Designing a minibinder for a Nitrosomonas methyltransferase domain

This site mixes oily side chains with acidic and basic ones, so a binder must cover nonpolar surface without burying charges unpaired. The target is a methyltransferase type 12 domain-containing protein from Nitrosomonas, and the binder is a helical protein of 85 residues. Every structure and every change in binding here is computed, and none has been checked by experiment.

Target sequence: MSLHLALLMRGGDPHCILDFGAGNGELCKLIALQFCYEPTPSLMAEAKENLADLPQISFCSDLEKISDGSVELIFCLEVFEHLPEKETKDALGQFDRLLTDNGNAVIGVPVEIGIPALYKGIFRMSRRFNTFDASIKNVLLAALSFPPKDRPVSEITPGFAFHHEHMGFDYRKLQALLHAQFGLQQVTTSPFSIFGPWLNPEVNFLIQKANPAVNADAAR

Starting binder: MSRRERRLRRQRERFIRYMRVEILEDLEYRRARDHDHDHDHEHIARPRPERRSVQIEGAEEAIRQMIEQGGPNTPLGRVYEQMQR

This is the structural model for those sequences.
Amino acid sequence: MSLHLALLMRGGDPHCILDFGAGNGELCKLIALQFCYEPTPSLMAEAKENLADLPQISFCSDLEKISDGSVELIFCLEVFEHLPEKETKDALGQFDRLLTDNGNAVIGVPVEIGIPALYKGIFRMSRRFNTFDASIKNVLLAALSFPPKDRPVSEITPGFAFHHEHMGFDYRKLQALLHAQFGLQQVTTSPFSIFGPWLNPEVNFLIQKANPAVNADAAR
Amino acid sequence: MSRRERRLRRQRERFIRYMRVEILEDLEYRRARDHDHDHDHEHIARPRPERRSVQIEGAEEAIRQMIEQGGPNTPLGRVYEQMQR
């Protein structure tokens, strides 16, 4: 069930794997990772506690400490739905910098438009009616695939903007950026492999570093 | 139980866990708000561990399909093919 099987069988050739936005380190417990990137101090502290018995893992809050072209696989789960457009493009620039020429990234995000927006919205309205993510207007807009654009923004640090709620996220915009900048290998959904994003609550992208790069002015 | 029936059962179980996480996430969000006067630090959206587990399973499915199709050109595909021999 876990990716640990591939990594445990030999202890063979090292593969540099990065968990981008590691949170409390749950993925790192399941996979032998080299880097856990988490900029949020409280989450980083929790991850270090959770992974105390795995001393080989490097924790970082600054991606510049990771060498260009050194990462073979990036996991980026439940991150991009929280990033405004600038921060999204910055993160994709870091993926392009960090990945080896044959490297891959696995990106997972929620589906917050269409039928999933409707059933998620009904659950949210039953619990917290009339908040931004649980208003009749916003749920109907998202269900019709016109998600609200006036998403609440907070700042973790000055100049670092975040969307703390999923409402308003449109995976189609992320998919277009990935297609333009990377080799988009697969689009899958979970938990069902069928039905696509029309019925599934989550969509996943498997990308490879594109060649040639769409933007050749990457700061190295 | 057939292979198709086992796969469908696993998919259904993952969906149920996802919807359960949606319910618990609502409770966690409200509890954090009610207990903490510093809402900006506590309301920074972070995924619950259960939601991250469901997301990881979806990514694993995508990678498994790549391993089955792709052969040696991916880091995990290369390792997996060697182990299959």

Each candidate is made from the best design so far, called the baseline, and compared with it.

1. Binder Ser53, in helix 3, only grazes target Glu26. What does mutating serine 53 to glutamine do to binding? Prediction: Improvement. Gln53 makes no steady contact, but the binder shifts. Among other changes, binder Gln65 gains a hydrogen bond to the backbone of target Thr189, while binder Arg52 loses its backbone partners. The benefit seems indirect, and this candidate becomes the baseline.

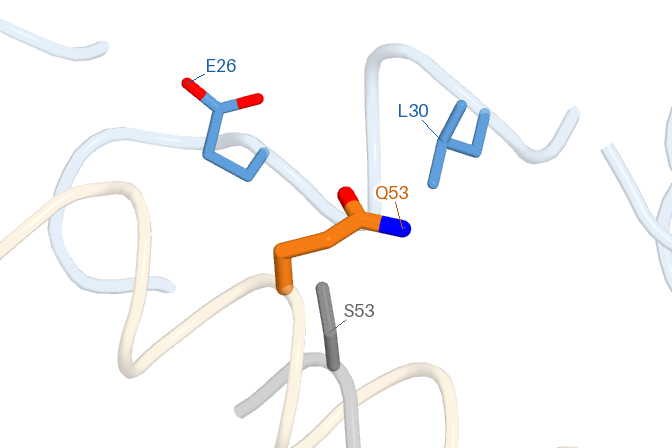
Serine 53 to glutamine near target Glu26 and Leu30, with the old side chain gray, the new one orange and target residues blue. Dashes in these pictures mark polar contacts in a single prediction; the text counts only contacts that most of the models share.

2. This candidate combines tyrosine 18 to serine, isoleucine 23 to phenylalanine, glutamine 55 to arginine and methionine 66 to tyrosine. On the target, the original residues touch, respectively, Lys120, Pro201 and Glu202; Phe123 and Arg127; Glu78; and a patch including Gln186 and Leu206. True or false: these mutations raise affinity. Prediction: False; affinity falls. No reliable bound arrangement emerges. Disturbing several packed positions may be too much, but no single mutation can be blamed.

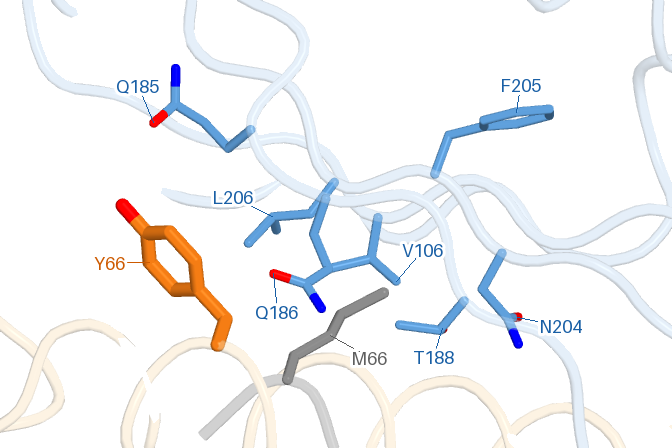
Methionine 66 to tyrosine, with target Val106, Gln186, Thr188, Asn204 and Leu206.

3. Binder Glu60, in helix 3, has no steady partner. How does the glutamate 60 to glutamine candidate bind compared with the baseline? Prediction: About equally well. Gln60 merely brushes target Ser2, so the charge here probably matters little. The baseline stands.

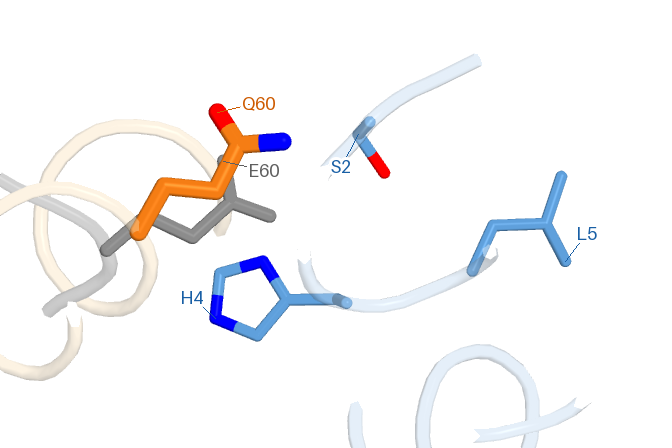
Glutamate 60 to glutamine, with target Ser2, His4 and Leu5.

4. Binder Leu27, in helix 2, rests against target Arg127. Is binding preserved, improved or reduced by mutating leucine 27 to phenylalanine? Prediction: Preserved. The ring hardly reaches Arg127, and binder Gln11 loses a hydrogen bond to target Ser193. Neither contact appears essential, and the mutation is not kept.

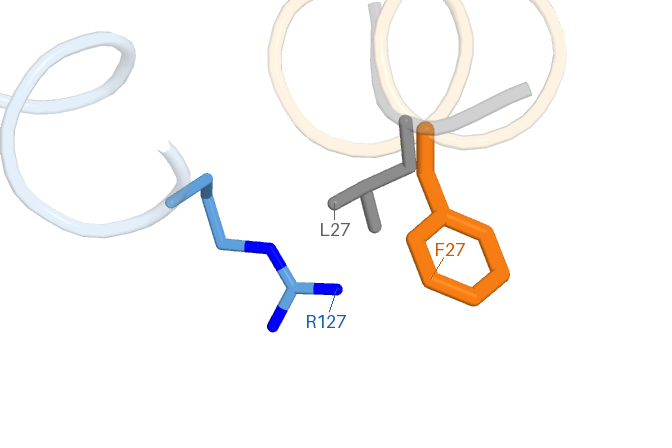
Leucine 27 to phenylalanine beside target Arg127.

5. Binder Arg12, in helix 1, skims target Phe192. Would mutating arginine 12 to asparagine make binding weaker or stronger? Prediction: Probably neither. Asparagine makes the same faint contact, and a salt bridge between binder Arg46 and target Glu46 disappears without evident cost. Position 12 seems peripheral, and the baseline is unchanged.

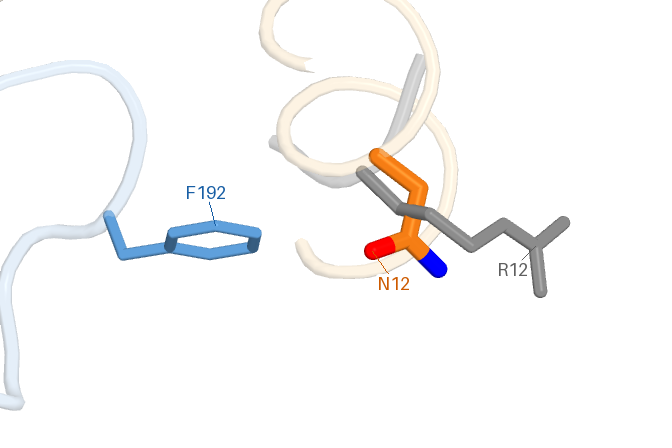
Arginine 12 to asparagine beside target Phe192.

6. Binder Gln11, in helix 1, lies against target Pro191 and Phe192 and hydrogen-bonds to Ser193. Would skipping glutamine 11 to methionine mean missing a better binder? Prediction: No; binding declines. The model cannot place this candidate with confidence. Methionine has similar reach but lacks the amide, so polarity may matter, although candidate 4 loses the Ser193 bond harmlessly.

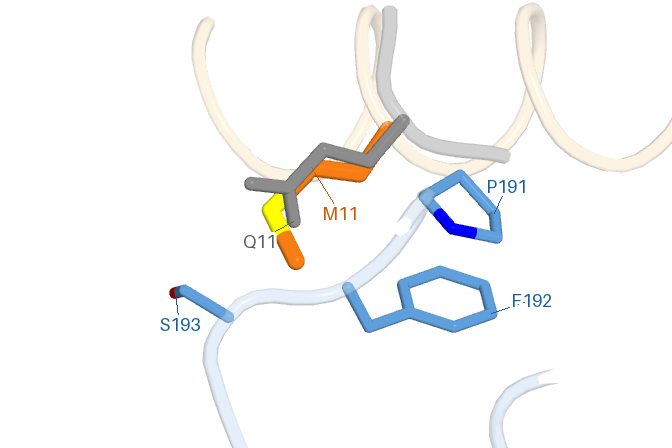
Glutamine 11 to methionine, with target Pro191, Phe192 and Ser193.

7. Binder Arg33, in helix 2, forms a salt bridge with target Glu165. Which word describes the effect of arginine 33 to proline on binding? Prediction: None. Proline makes no steady contact, so the ion pair seems dispensable, as pairs exposed to water often are. The baseline keeps its arginine.

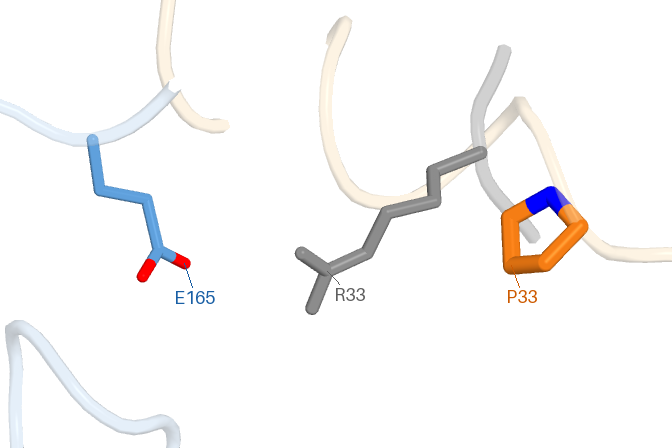
Arginine 33 to proline near target Glu165.

8. Binder Gln11 still contacts target Pro191, Phe192 and Ser193. True or false: glutamine 11 to leucine strengthens binding. Prediction: False; binding weakens. Again there is no dependable docked structure. Two nonpolar replacements have now fared worse, suggesting that oily neighbors alone do not justify an oily side chain.

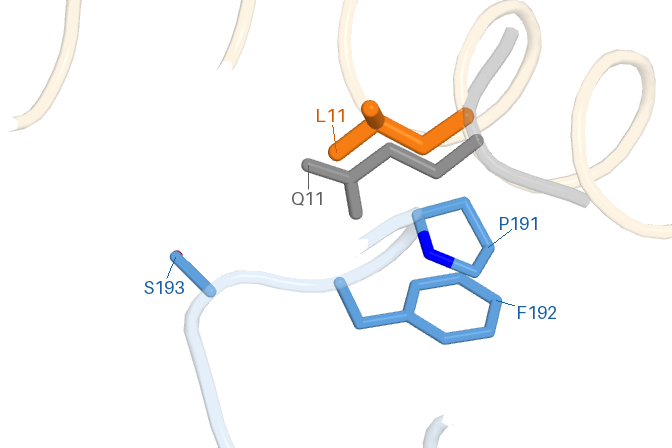
Glutamine 11 to leucine, with target Pro191, Phe192 and Ser193.

9. The mutations are phenylalanine 15 to proline, isoleucine 23 to tyrosine, arginine 46 to glutamate and glycine 70 to leucine. On the target, the original residues meet, respectively, Tyr119, Pro191, Phe192 and Pro201; Phe123 and Arg127; Leu43 and Glu46; and, faintly, Gln186. How does this candidate compare with the baseline? Prediction: It binds more weakly. Its placement is uncertain. Proline removes a well-packed ring and could kink helix 1, and the new glutamate could repel target Glu46, but the effects cannot be separated.

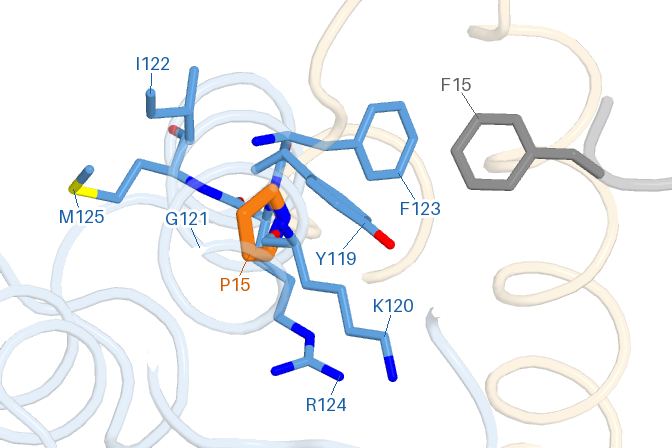
Phenylalanine 15 to proline, overlaid on the earlier design's pose, with target Tyr119 through Met125.

10. Binder Pro75, in helix 4, touches target Asn104. Does proline 75 to isoleucine preserve, improve or reduce binding? Prediction: It improves it greatly. Ile75 nestles against target His15, Ile17, Glu72 and Leu73, and binder Arg78 gains a hydrogen bond to His15. The branched hydrocarbon probably covers this partly nonpolar patch better than proline can. This is the new baseline.

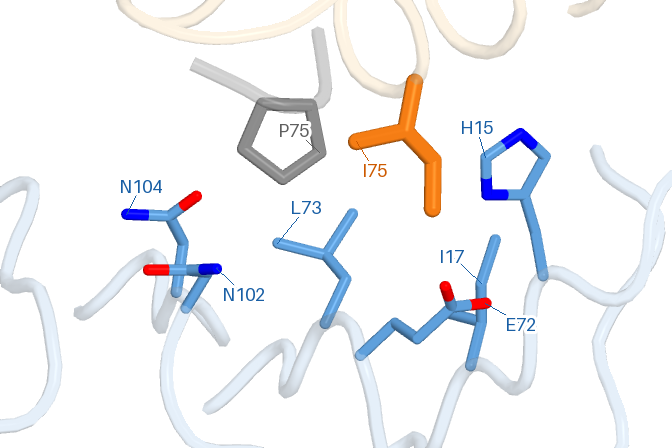
Proline 75 to isoleucine, with target His15, Ile17, Glu72, Leu73 and Asn104.

11. This candidate carries alanine 45 to arginine, proline 49 to arginine, glycine 70 to leucine and isoleucine 75 to valine. The first two positions, in helix 3, lack steady partners; binder Gly70 grazes target Gln186, and binder Ile75 covers the patch just described. Is binding weaker or stronger? Prediction: Stronger, most likely. Binder Arg45 lies on target Glu46 and pairs with Glu49, while binder Arg49 meets target Glu26. Binder Leu70 reaches target Leu206, and binder Val75 retains target His15 and Leu73. Charge matching and added packing could both help, though no mutation is isolated. All four enter the baseline.

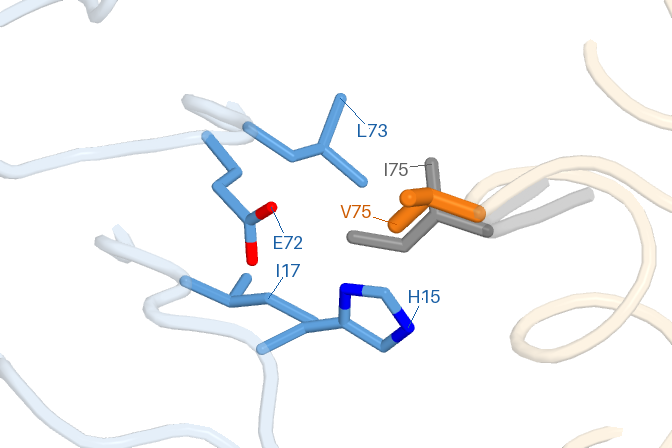
Isoleucine 75 to valine, with target His15, Ile17, Glu72 and Leu73.

12. Here the mutations are arginine 14 to lysine, arginine 31 to lysine, arginine 51 to phenylalanine and valine 79 to glycine. Of the arginines, only the first even brushes the target, at Pro191; binder Val79, in helix 4, sits against target Ile31 and Phe75. Would passing over this candidate forfeit a better binder? Prediction: No; binding drops sharply. The binder shifts, and its Lys14 settles on target Pro191, while positions 31 and 51 remain unengaged. Binder Gly79 only skims target Gly11. Lost valine packing is a plausible cause, unproven in this combination.

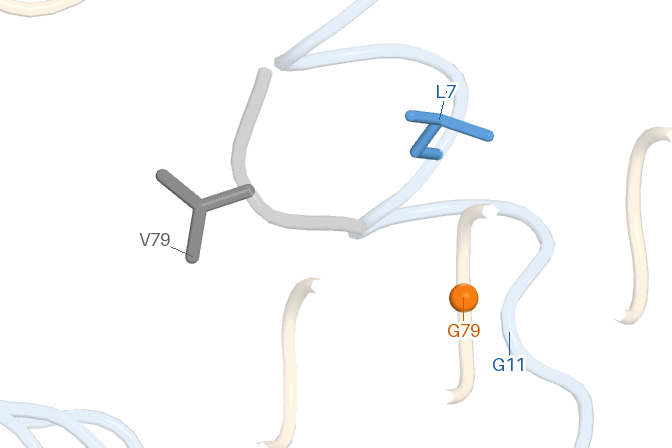
Valine 79 to glycine, with the old binder overlaid on the new pose, near target Leu7 and Gly11.

13. Binder Val79 contacts target Ile31 and Phe75. What follows from valine 79 to alanine alone? Prediction: Decline, and a large one. Alanine loses both partners and scarcely reaches target Ile17 and Leu73. A methyl group is probably too small for this hydrophobic pocket, which also fits the glycine result.

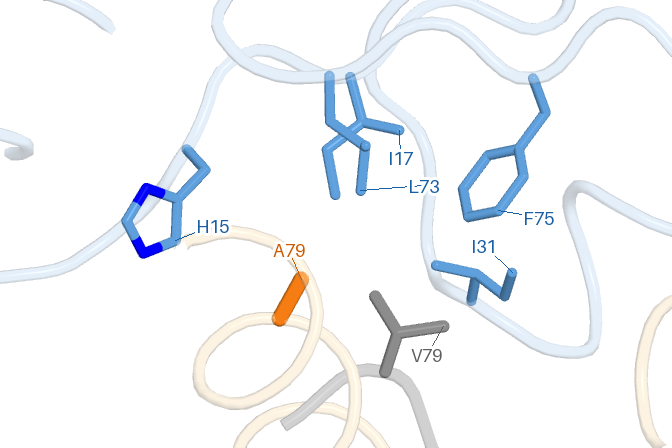
Valine 79 to alanine, with target His15, Ile17, Ile31, Leu73 and Phe75.

14. Binder Ile23, in helix 1, fits against target Lys120, Phe123 and Arg124. True or false: isoleucine 23 to tyrosine boosts affinity. Prediction: False; affinity falls steeply. Tyrosine touches target Phe123 and Arg127 instead, and neighboring binder Leu24 loses its hold on both. The ring seems too bulky, consistent with candidates 2 and 9, which also put aromatics here.

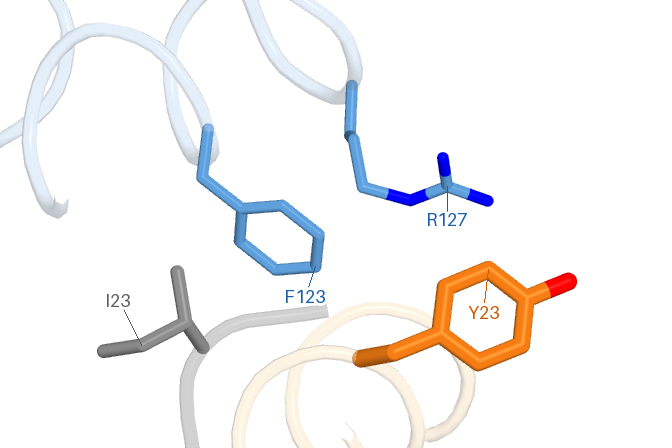
Isoleucine 23 to tyrosine, with the old binder overlaid on the new pose, beside target Phe123 and Arg127.

15. Binder Gln11 now touches just target Pro191 and Phe192. How does the glutamine 11 to arginine candidate bind relative to the baseline? Prediction: More weakly. Arginine keeps both contacts, but farther along the helix binder Ile23 and Leu24 lose some of their packing. Local contacts do not explain the decline. With methionine and leucine also worse, the position may need a neutral, polar side chain.

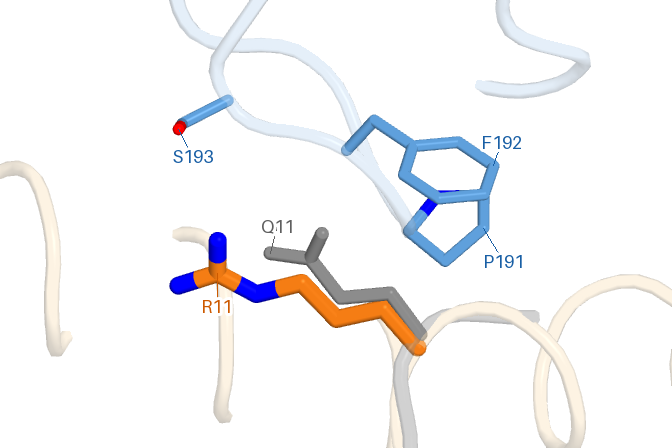
Glutamine 11 to arginine, with target Pro191, Phe192 and Ser193.

The best design is candidate 11, which has a confidently modelled interface and is predicted to bind far better than the start. It differs from the start at binder Arg45, Arg49, Gln53, Leu70 and Val75.

Final binder: MSRRERRLRRQRERFIRYMRVEILEDLEYRRARDHDHDHDHEHIRRPRRERRQVQIEGAEEAIRQMIEQLGPNTVLGRVYEQMQR

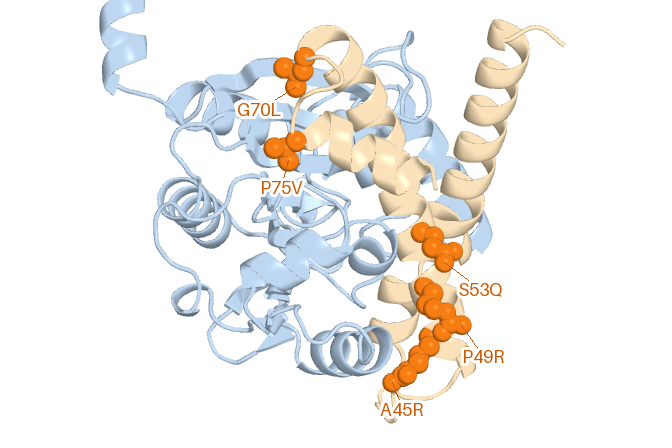
The final complex, with the target pale blue, the binder pale orange and side chains that differ from the start as orange spheres.

For this target, the predictions favor branched hydrophobic side chains on binder helix 4: isoleucine or valine at 75 against target His15 and Leu73, and valine at 79 against target Ile31 and Phe75. On helix 1, they favor glutamine at 11 beside target Pro191 and Phe192, and isoleucine at 23 against target Phe123. Binder Phe15, Tyr18 and Met66 are also well packed, though changed only in combinations. Arginines at 45 and 49 facing target glutamates, and leucine at 70 against target Leu206, are supported only as part of a group, and glutamine at 53 appears to help indirectly.

The predictions argue against shrinking binder position 79, placing an aromatic ring at 23, or replacing Gln11 with methionine, leucine or arginine. Binder positions 12, 27, 33 and 60 each tolerate the one substitution tried, but gain nothing from it.